Interviewer: Let's start with the two chains. The target is an EthD family reductase from Rhodococcus, possibly just one domain of it.
Target sequence: MHTLMVLYGQPTDPDQFREYYQNTHLSIAHKLPGVRASRHSVNLAAAEGESPFIAVFEADFDSAEAMAEALSSPEGAEAVADLPNFATGGVQIVHFAAVVS
The binder is a two-helix miniprotein of 74 residues.
Starting binder sequence: SLEEELERALEIVERQMQKYAELFELMLEYARKKGDKEAEETVEEIYKDFKKKMEKRENELEEILRELKKKKKQ

This is the structural model for those sequences.
């Protein structure tokens, strides 16, 4: 199992971020091919102080190759191209093989 | 201040432009390796339009910041 994680920095307008994400970006992101499961939150809390991130999106794939195919698809390109329309605080994109201990 | 907020916004845009460019190049390389010409052309078109938008946003922020600095000196 391979997981894609997108972390969103604090935007200039949090209400606009949440509205656009829910009403527009999620439908674009849900078109990613090969996603086994996905999850998100638009209200991240830090252990101390204010969270540096407003939101997170995670998507699970069968393999790193399946993730690469999804990201390199037209659907993946459209999702990345949509990010500047609402993600004014920037994004951090990471991926990992999940290790259960 | 507004000036500091705009400078931060510009730095974010510039860093994000570099990250997105690297991601799109990887996308194109993968599509080329798979031999999927339709996907390659579509991703390339999306990237071209995206790059134009980001460059325009960067230029707009730079102009606003320049005008604020000019007014501050008056």
């Amino acid at each position: 199992m391979h997981t894609l994680m997108v972390l969103y920095g604090q935007p200039t307008d949090p209400d606009q971020f949440r509205e656009y994400y829910q009403n527009t970006h999620l439908s674009i992101a849900h078109k990613l091919p090969g996603v086994r499961a996905s999850r998100h939150s638009v209200n991240l809390a830090a252990a101390e102080g204010e969270s540096p991130f407003i939101a997170v999106f995670e998507a699970d794939f069968d393999s790193a190759e399946a993730m690469a195919e999804a990201l390199s698809s037209p659907e993946g390109a459209e999702a990345v191209a949509d990010l500047p329309n609402f993600a004014t605080g920037g994004v951090q994109i990471v991926h990992f093989a999940a290790v259960v201990s | 201040s507004l000036e500091e907020e705009l400078e931060r916004a510009l730095e974010i845009v510039e860093r994000q432009m570099q990250k997105y460019a690297e991601l799109f190049e990887l996308m194109l390389e993968y599509a080329r390796k798979k031999g999927d010409k339709e996907a390659e052309e579509t991703v390339e078109e999306i990237y071209k339009d995206f790059k134009k938008k980001m460059e325009k946003r960067e230029n707009e922020l730079e102009e606003i910041l320049r005008e604020l600095k000019k007014k501050k000196k008056q």
Where on the target does it sit?

Designer: Mostly on a helical surface running from E65 to N85, plus the loop at T88 to G90 and the strand edge from V91 to I93. The middle is greasy, with the target's L71, A77, V80, A81, L83 and P84. Acidic E65 and E69 lie toward one end. Binder helix 1 brings Y20, L23, F24, M27 and Y30; helix 2 brings V43, I46, F50 and M54. The structures and every verdict on binding here are computed; none of it is measured.

Interviewer: The first variant is E44A. What does E44 do?

Designer: It sits on helix 2 and has no steady contact with the target. The variant is more likely to bind, by the model, so A44 joins the working design. A44 touches nothing on the target either. Small shifts appear elsewhere, such as binder I46 reaching the target's P74, but the contacts don't really explain the gain.

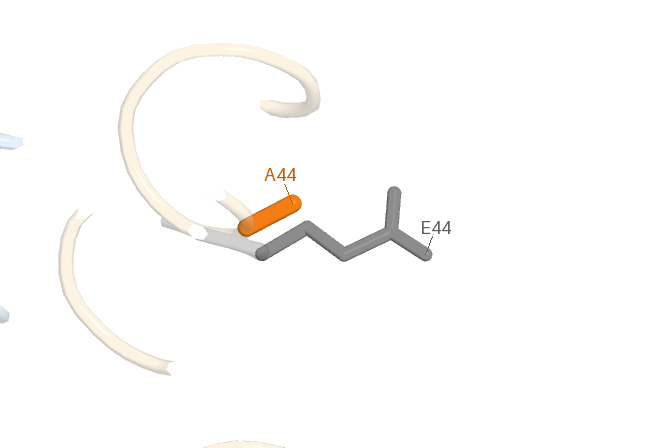
E44A on the binder, with the old side chain in gray and the new one in orange; no target residue is close enough to be drawn in blue. The close-ups each come from a single predicted structure, whose polar contacts are dashed; a bond that most other predictions lack is treated as absent in the text.

Interviewer: Next, K19R + Y20E + V43E. What do the old residues touch?

Designer: K19's side chain hydrogen-bonds to the backbone of the target's V91. Y20 lies against V80, L83 and P84, and V43 against A77. With all three mutations, the binder is far less likely to bind, by the model, and the working design stays put. The model gives no reliable placement, so there are no new contacts to read. Two acids facing a greasy surface are a likely cause, though the three changes can't be separated.

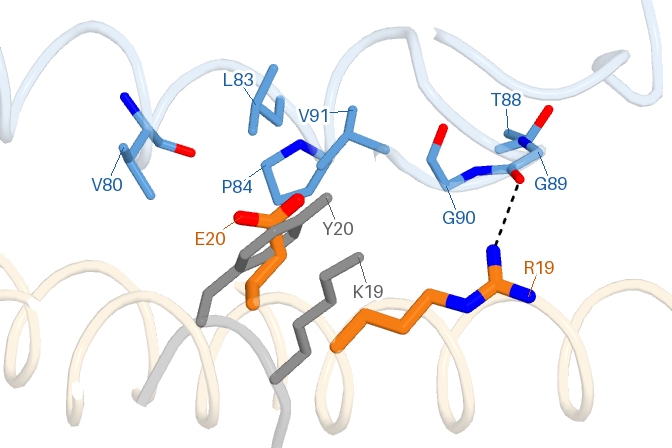
Y20E and K19R near target residues V80, L83, P84, T88, G89, G90 and V91.

Interviewer: Now A39D alone, near the start of helix 2.

Designer: A39 makes only slight contact with the target's P74. Changing it leaves the predicted chance of binding about the same, so it isn't carried forward. D39 rests more firmly on P74, and binder K34 gains a hydrogen bond to the target's S72, while Y20 loses V80. Those small trades may simply cancel.

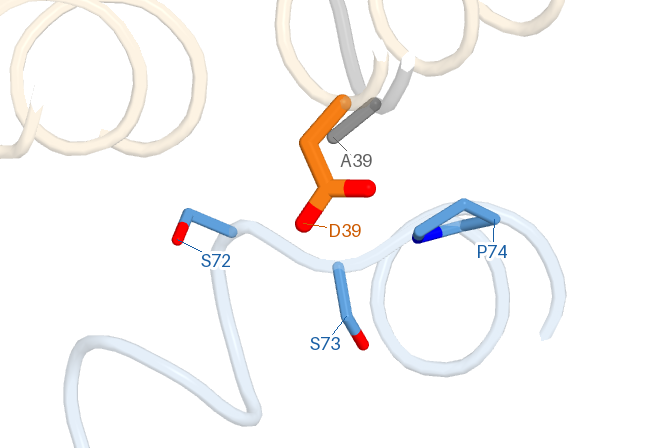
A39D near target residues S72, S73 and P74.

Interviewer: Then Y20I + M27W + K53A.

Designer: Y20 covers the target's V80, L83 and P84; M27 packs against S72, A77 and V80; K53 only grazes N85. By the model, this variant is much less likely to bind, and it is dropped. Again the pose is unreliable. Isoleucine is greasy but lacks tyrosine's ring, and tryptophan is much bulkier than methionine, so either could be hurting the fit. The variant doesn't say which.

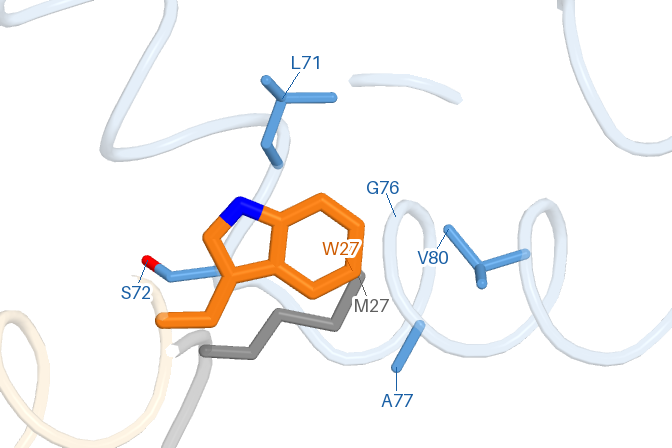
M27W near target residues L71, S72, G76, A77 and V80.

Interviewer: What about L23N + A39G + F50L?

Designer: L23 lightly touches the target's V80 and I93, A39 brushes P74, and F50 packs on A81 and P84. The model rates the trio far less likely to bind, so the working design is unchanged. No trustworthy contacts emerge. Polar asparagine in place of greasy L23 is one plausible culprit, but F50L and A39G are there too.

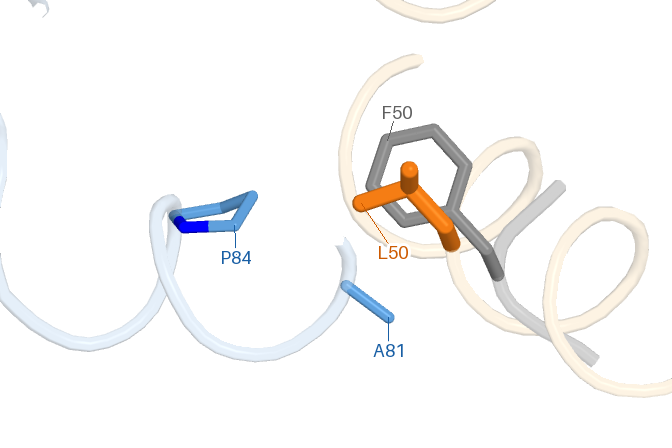
F50L near target residues A81 and P84.

Interviewer: K19Q + K34A + F50H: what is at stake there?

Designer: K19's hydrogen bond to the V91 backbone, K34's salt bridges with the target's E65 and E69, and F50's packing on A81 and P84. The result is less likely to bind, by the model, and is set aside. Q19 keeps its hydrogen bond and H50 keeps both neighbors, but A34 touches nothing steadily. Losing a positive charge opposite two acids probably contributes, without being proven as the sole cause.

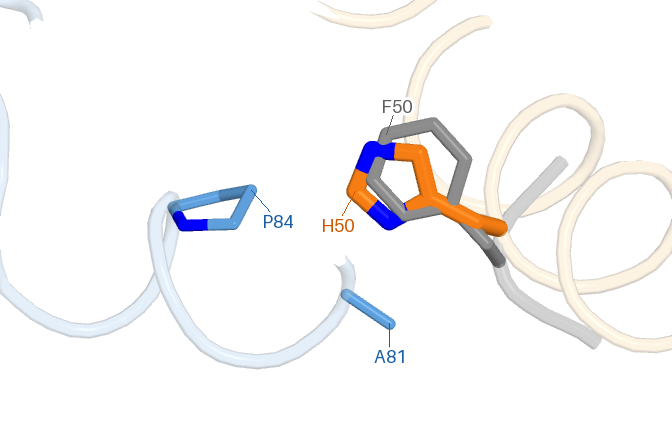
F50H near target residues A81 and P84.

Interviewer: Next is L26W + A31H, both on helix 1.

Designer: Neither L26 nor A31 has a steady contact with the target. Together, the mutations make the binder far more likely to bind, by the model, and both enter the working design. W26 now packs on the target's A68 and L71, while H31 packs on S72 and hydrogen-bonds to its backbone. Two idle positions have become contacts; a large aromatic ring suits that greasy patch. How the gain divides between them isn't known from this variant.

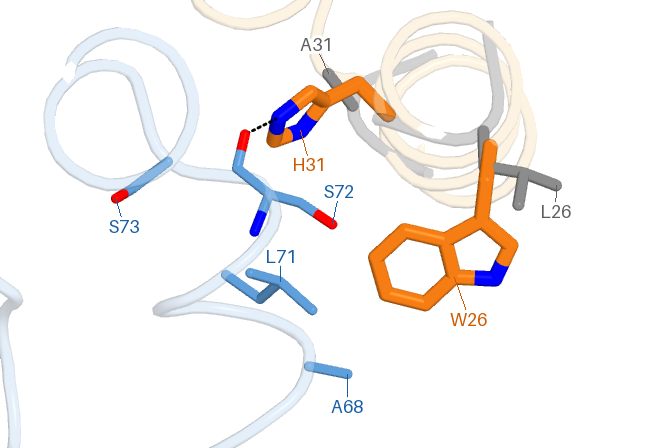
L26W and A31H near target residues A68, L71, S72 and S73.

Interviewer: F24Y adds just a hydroxyl. What surrounds F24?

Designer: The target's A77, V80 and A81. With tyrosine there, the binder is less likely to bind, by the model, so F24 stays. Y24 does hydrogen-bond to the backbone of A77 and A81, but it no longer packs on A81. The likely reason is that a polar group sits poorly among such greasy neighbors, even with those bonds.

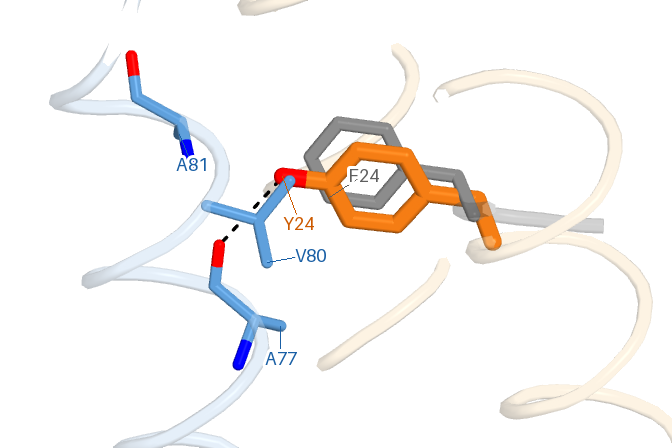
F24Y near target residues A77, V80 and A81.

Interviewer: And R8H + L23E + F24I?

Designer: R8 has no steady contact, L23 packs on the target's V80, and F24 is as we just described. The prediction drops sharply: this variant is far less likely to bind, by the model, and none of it is kept. There is no dependable pose. A charge at 23, facing V80, is a reasonable suspect, as is the loss of the ring at 24.

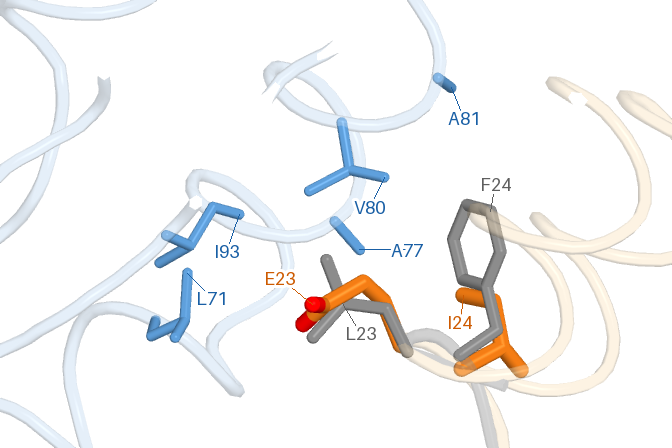
L23E and F24I, with the variant laid onto the earlier design's pose, near target residues L71, A77, V80, A81 and I93.

Interviewer: W26F tests the tryptophan by itself. What should readers weigh?

Designer: W26 packs on both A68 and L71 of the target, and phenylalanine is smaller but still aromatic. It turns out less likely to bind, by the model, so W26 remains. F26 holds L71 but loses A68, which fits its smaller size. Binder K19 picks up a hydrogen bond to the target's Q92, evidently not enough to compensate.

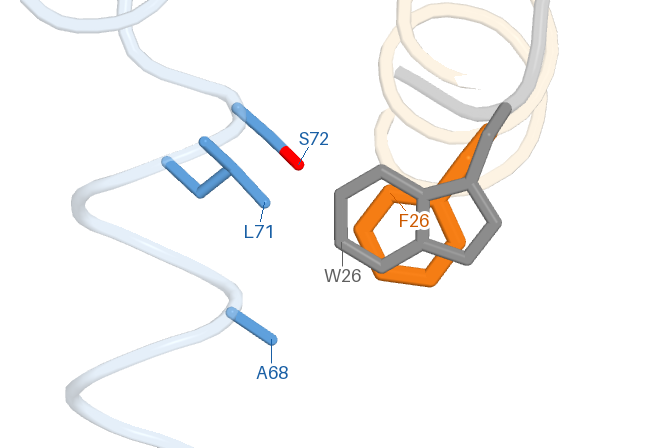
W26F near target residues A68, L71 and S72.

Interviewer: H31R, then.

Designer: H31 packs on the target's S72 and bonds to its backbone. Swapping in arginine makes no real difference to the predicted likelihood of binding, and H31 is retained. R31 keeps the S72 contacts and adds a salt bridge with E69, yet binder Q16 and I12 lose contacts at the other end of the helix. Position 31 seems to accept either polar side chain.

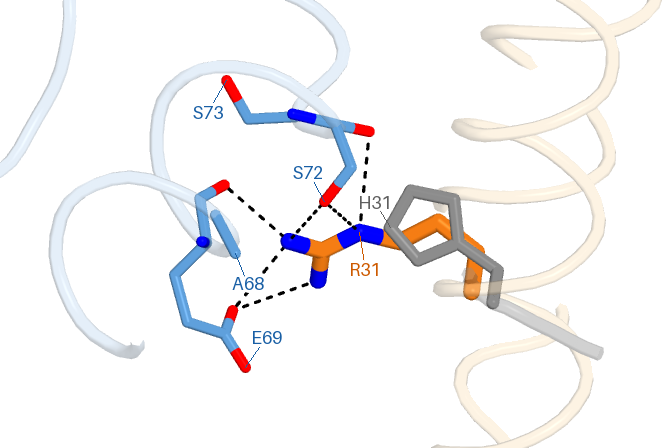
H31R near target residues A68, E69, S72 and S73.

Interviewer: Y20Q + M27L + K53H comes next.

Designer: Y20 spans the target's V80, L83, P84 and V91; M27 packs on S72, A77 and V80; K53 hydrogen-bonds to N85. This variant is far less likely to bind, by the model, and is rejected. The whole binder shifts. Q20 only skims L83, V91 and I93, L27 moves to A68 and L71, and H53 meets P84. Replacing the tyrosine ring with a smaller polar chain probably weakens the grip, though the other two mutations may share the blame.

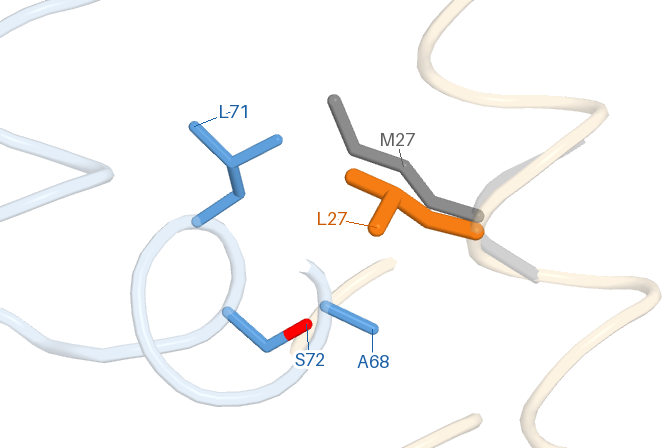
M27L, with the old binder laid onto the new pose, near target residues A68, L71 and S72.

Interviewer: Now W26F again, paired with R66K.

Designer: W26 still covers the target's A68 and L71, and R66, far along helix 2, touches nothing steadily. The pair is less likely to bind, by the model, so neither is adopted. F26 again keeps only L71, and K66 is as idle as R66 was. That agrees with W26F alone: the smaller ring covers less.

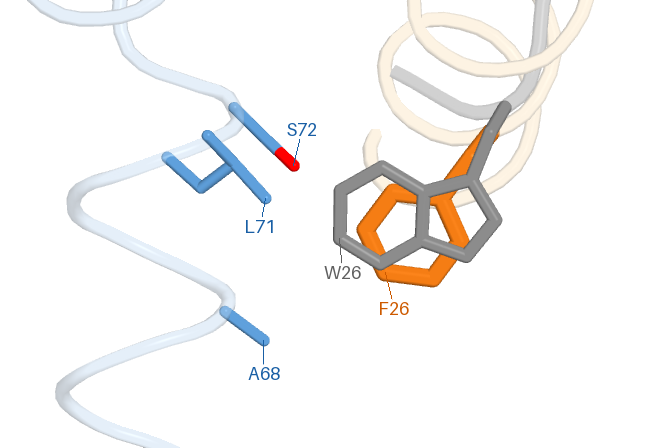
W26F near target residues A68, L71 and S72.

Interviewer: A39D + T42K + F50L. Two of those positions are familiar.

Designer: A39 has no steady contact at this point, T42 packs on the target's P74, and F50 on A81 and P84. The trio is more likely to bind, by the model, and all three mutations are carried forward. D39 and K42 both pack on P74, and L50 keeps F50's two neighbors. K19 also gains a hydrogen bond to Q92. No single change can claim the credit, but leucine's greasy side chain evidently can serve at 50.

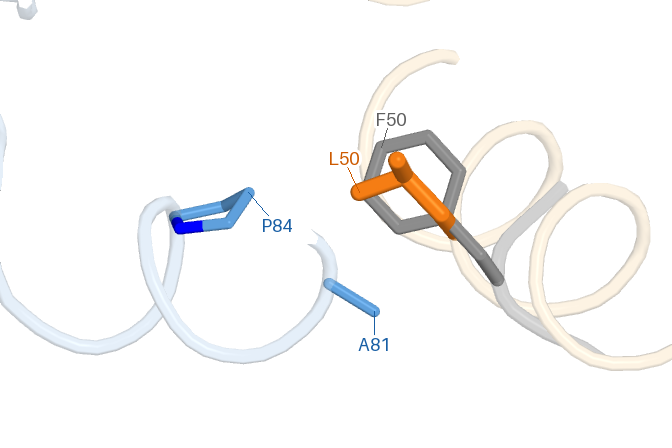
F50L near target residues A81 and P84.

Interviewer: K56A + R57G + I64D, further down helix 2?

Designer: None of the three old residues has a steady target contact. The model sees the variant as about equally likely to bind, and the working design stays as it is. The new residues touch nothing either, which fits positions lying outside the interface.

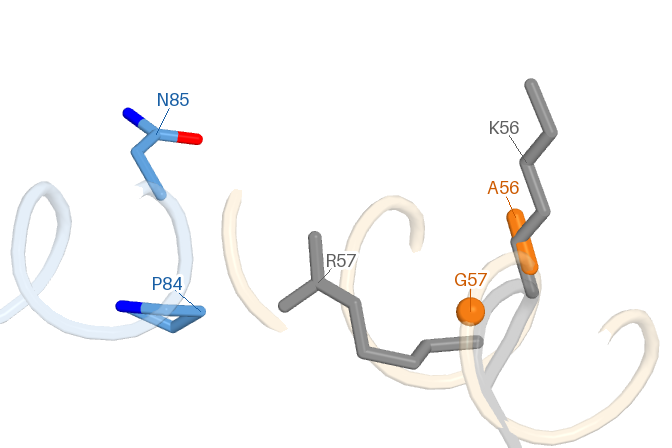
R57G and K56A near target residues P84 and N85.

Interviewer: K34R + D39A + K42V revisits the charged positions.

Designer: K34 forms a salt bridge with the target's E65, while D39 and K42 pack on P74. There is no clear change in how likely it is to bind, by the model, so the mutations aren't kept. V42 still packs on P74, but R34 and A39 have no steady contact. Perhaps arginine's retained positive charge is enough near those acids. The charges at 39 and 42 don't look essential.

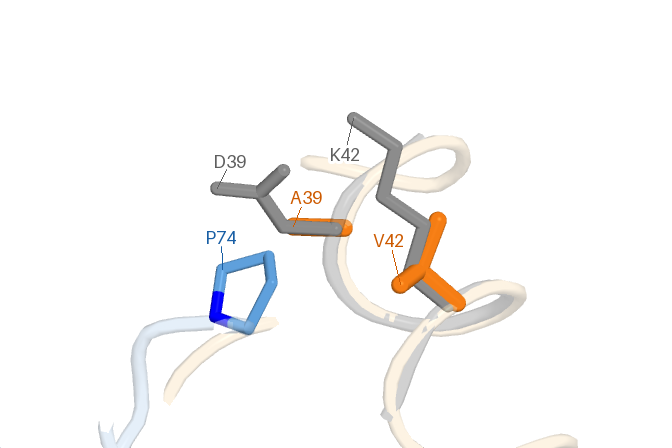
K42V and D39A near target residue P74.

Interviewer: And Y20F + K42W + V43M?

Designer: Y20 packs on the target's V80, L83 and V91, K42 on P74, and V43 on A77. The variant is far less likely to bind, by the model, and is discarded. F20 keeps all three neighbors, W42 reaches S73, P74 and A77, and M43 adds S72. Meanwhile K19 loses Q92, F24 loses A77 and D39 loses P74. The added bulk on helix 2 may disturb its surroundings, but the missing hydroxyl at 20 can't be excluded.

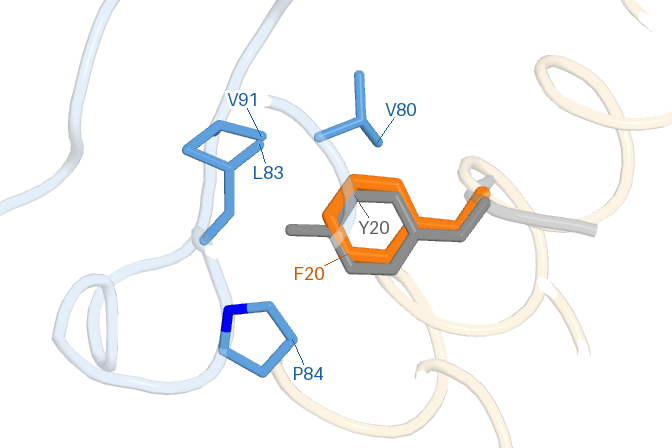
Y20F near target residues V80, L83, P84 and V91.

Interviewer: So which design is best overall?

Designer: The one carrying E44A, L26W, A31H, A39D, T42K and F50L. It is far more likely to bind than the starting design, by the model.
Final binder sequence: SLEEELERALEIVERQMQKYAELFEWMLEYHRKKGDKEDEEKVAEIYKDLKKKMEKRENELEEILRELKKKKKQ

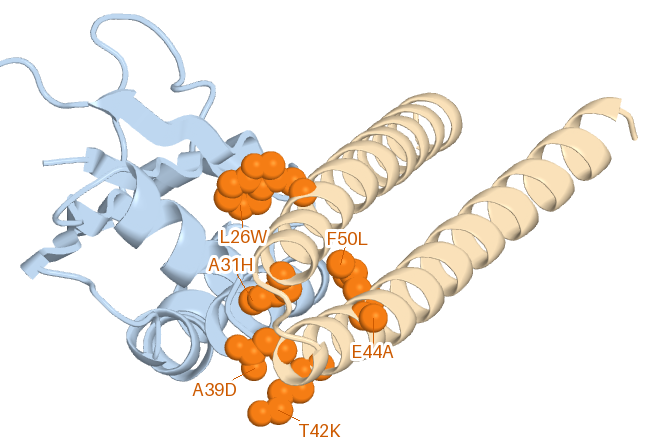
The whole final complex, target in pale blue and binder in pale orange, with the side chains that differ from the start as orange spheres.

Interviewer: What does this target want from a binder?

Designer: The predictions favor a greasy core on helix 1. Keep F24 against A77 and V80, where even one added hydroxyl costs. Keep a large aromatic at 26 for A68 and L71; tryptophan beats phenylalanine. Y20 and L23 look best left alone: every variant changing them does far worse, though always alongside other mutations. M27 carries the same caution.

Around that core, polar groups have their place. K19 suits the V91 backbone, a positive charge at 34 suits E65 and E69, and histidine or arginine works at 31 beside S72. On helix 2, small or modest side chains serve at 39 and 42 near P74, V43 fits A77, and leucine can cover A81 and P84 from position 50.

What to avoid, as far as these predictions go, is acid or other polar groups facing the greasy center, and probably extra bulk at 42 and 43. Positions that never touch the target offer little to gain by contact, although E44A shows that they can still matter for reasons the contacts don't reveal.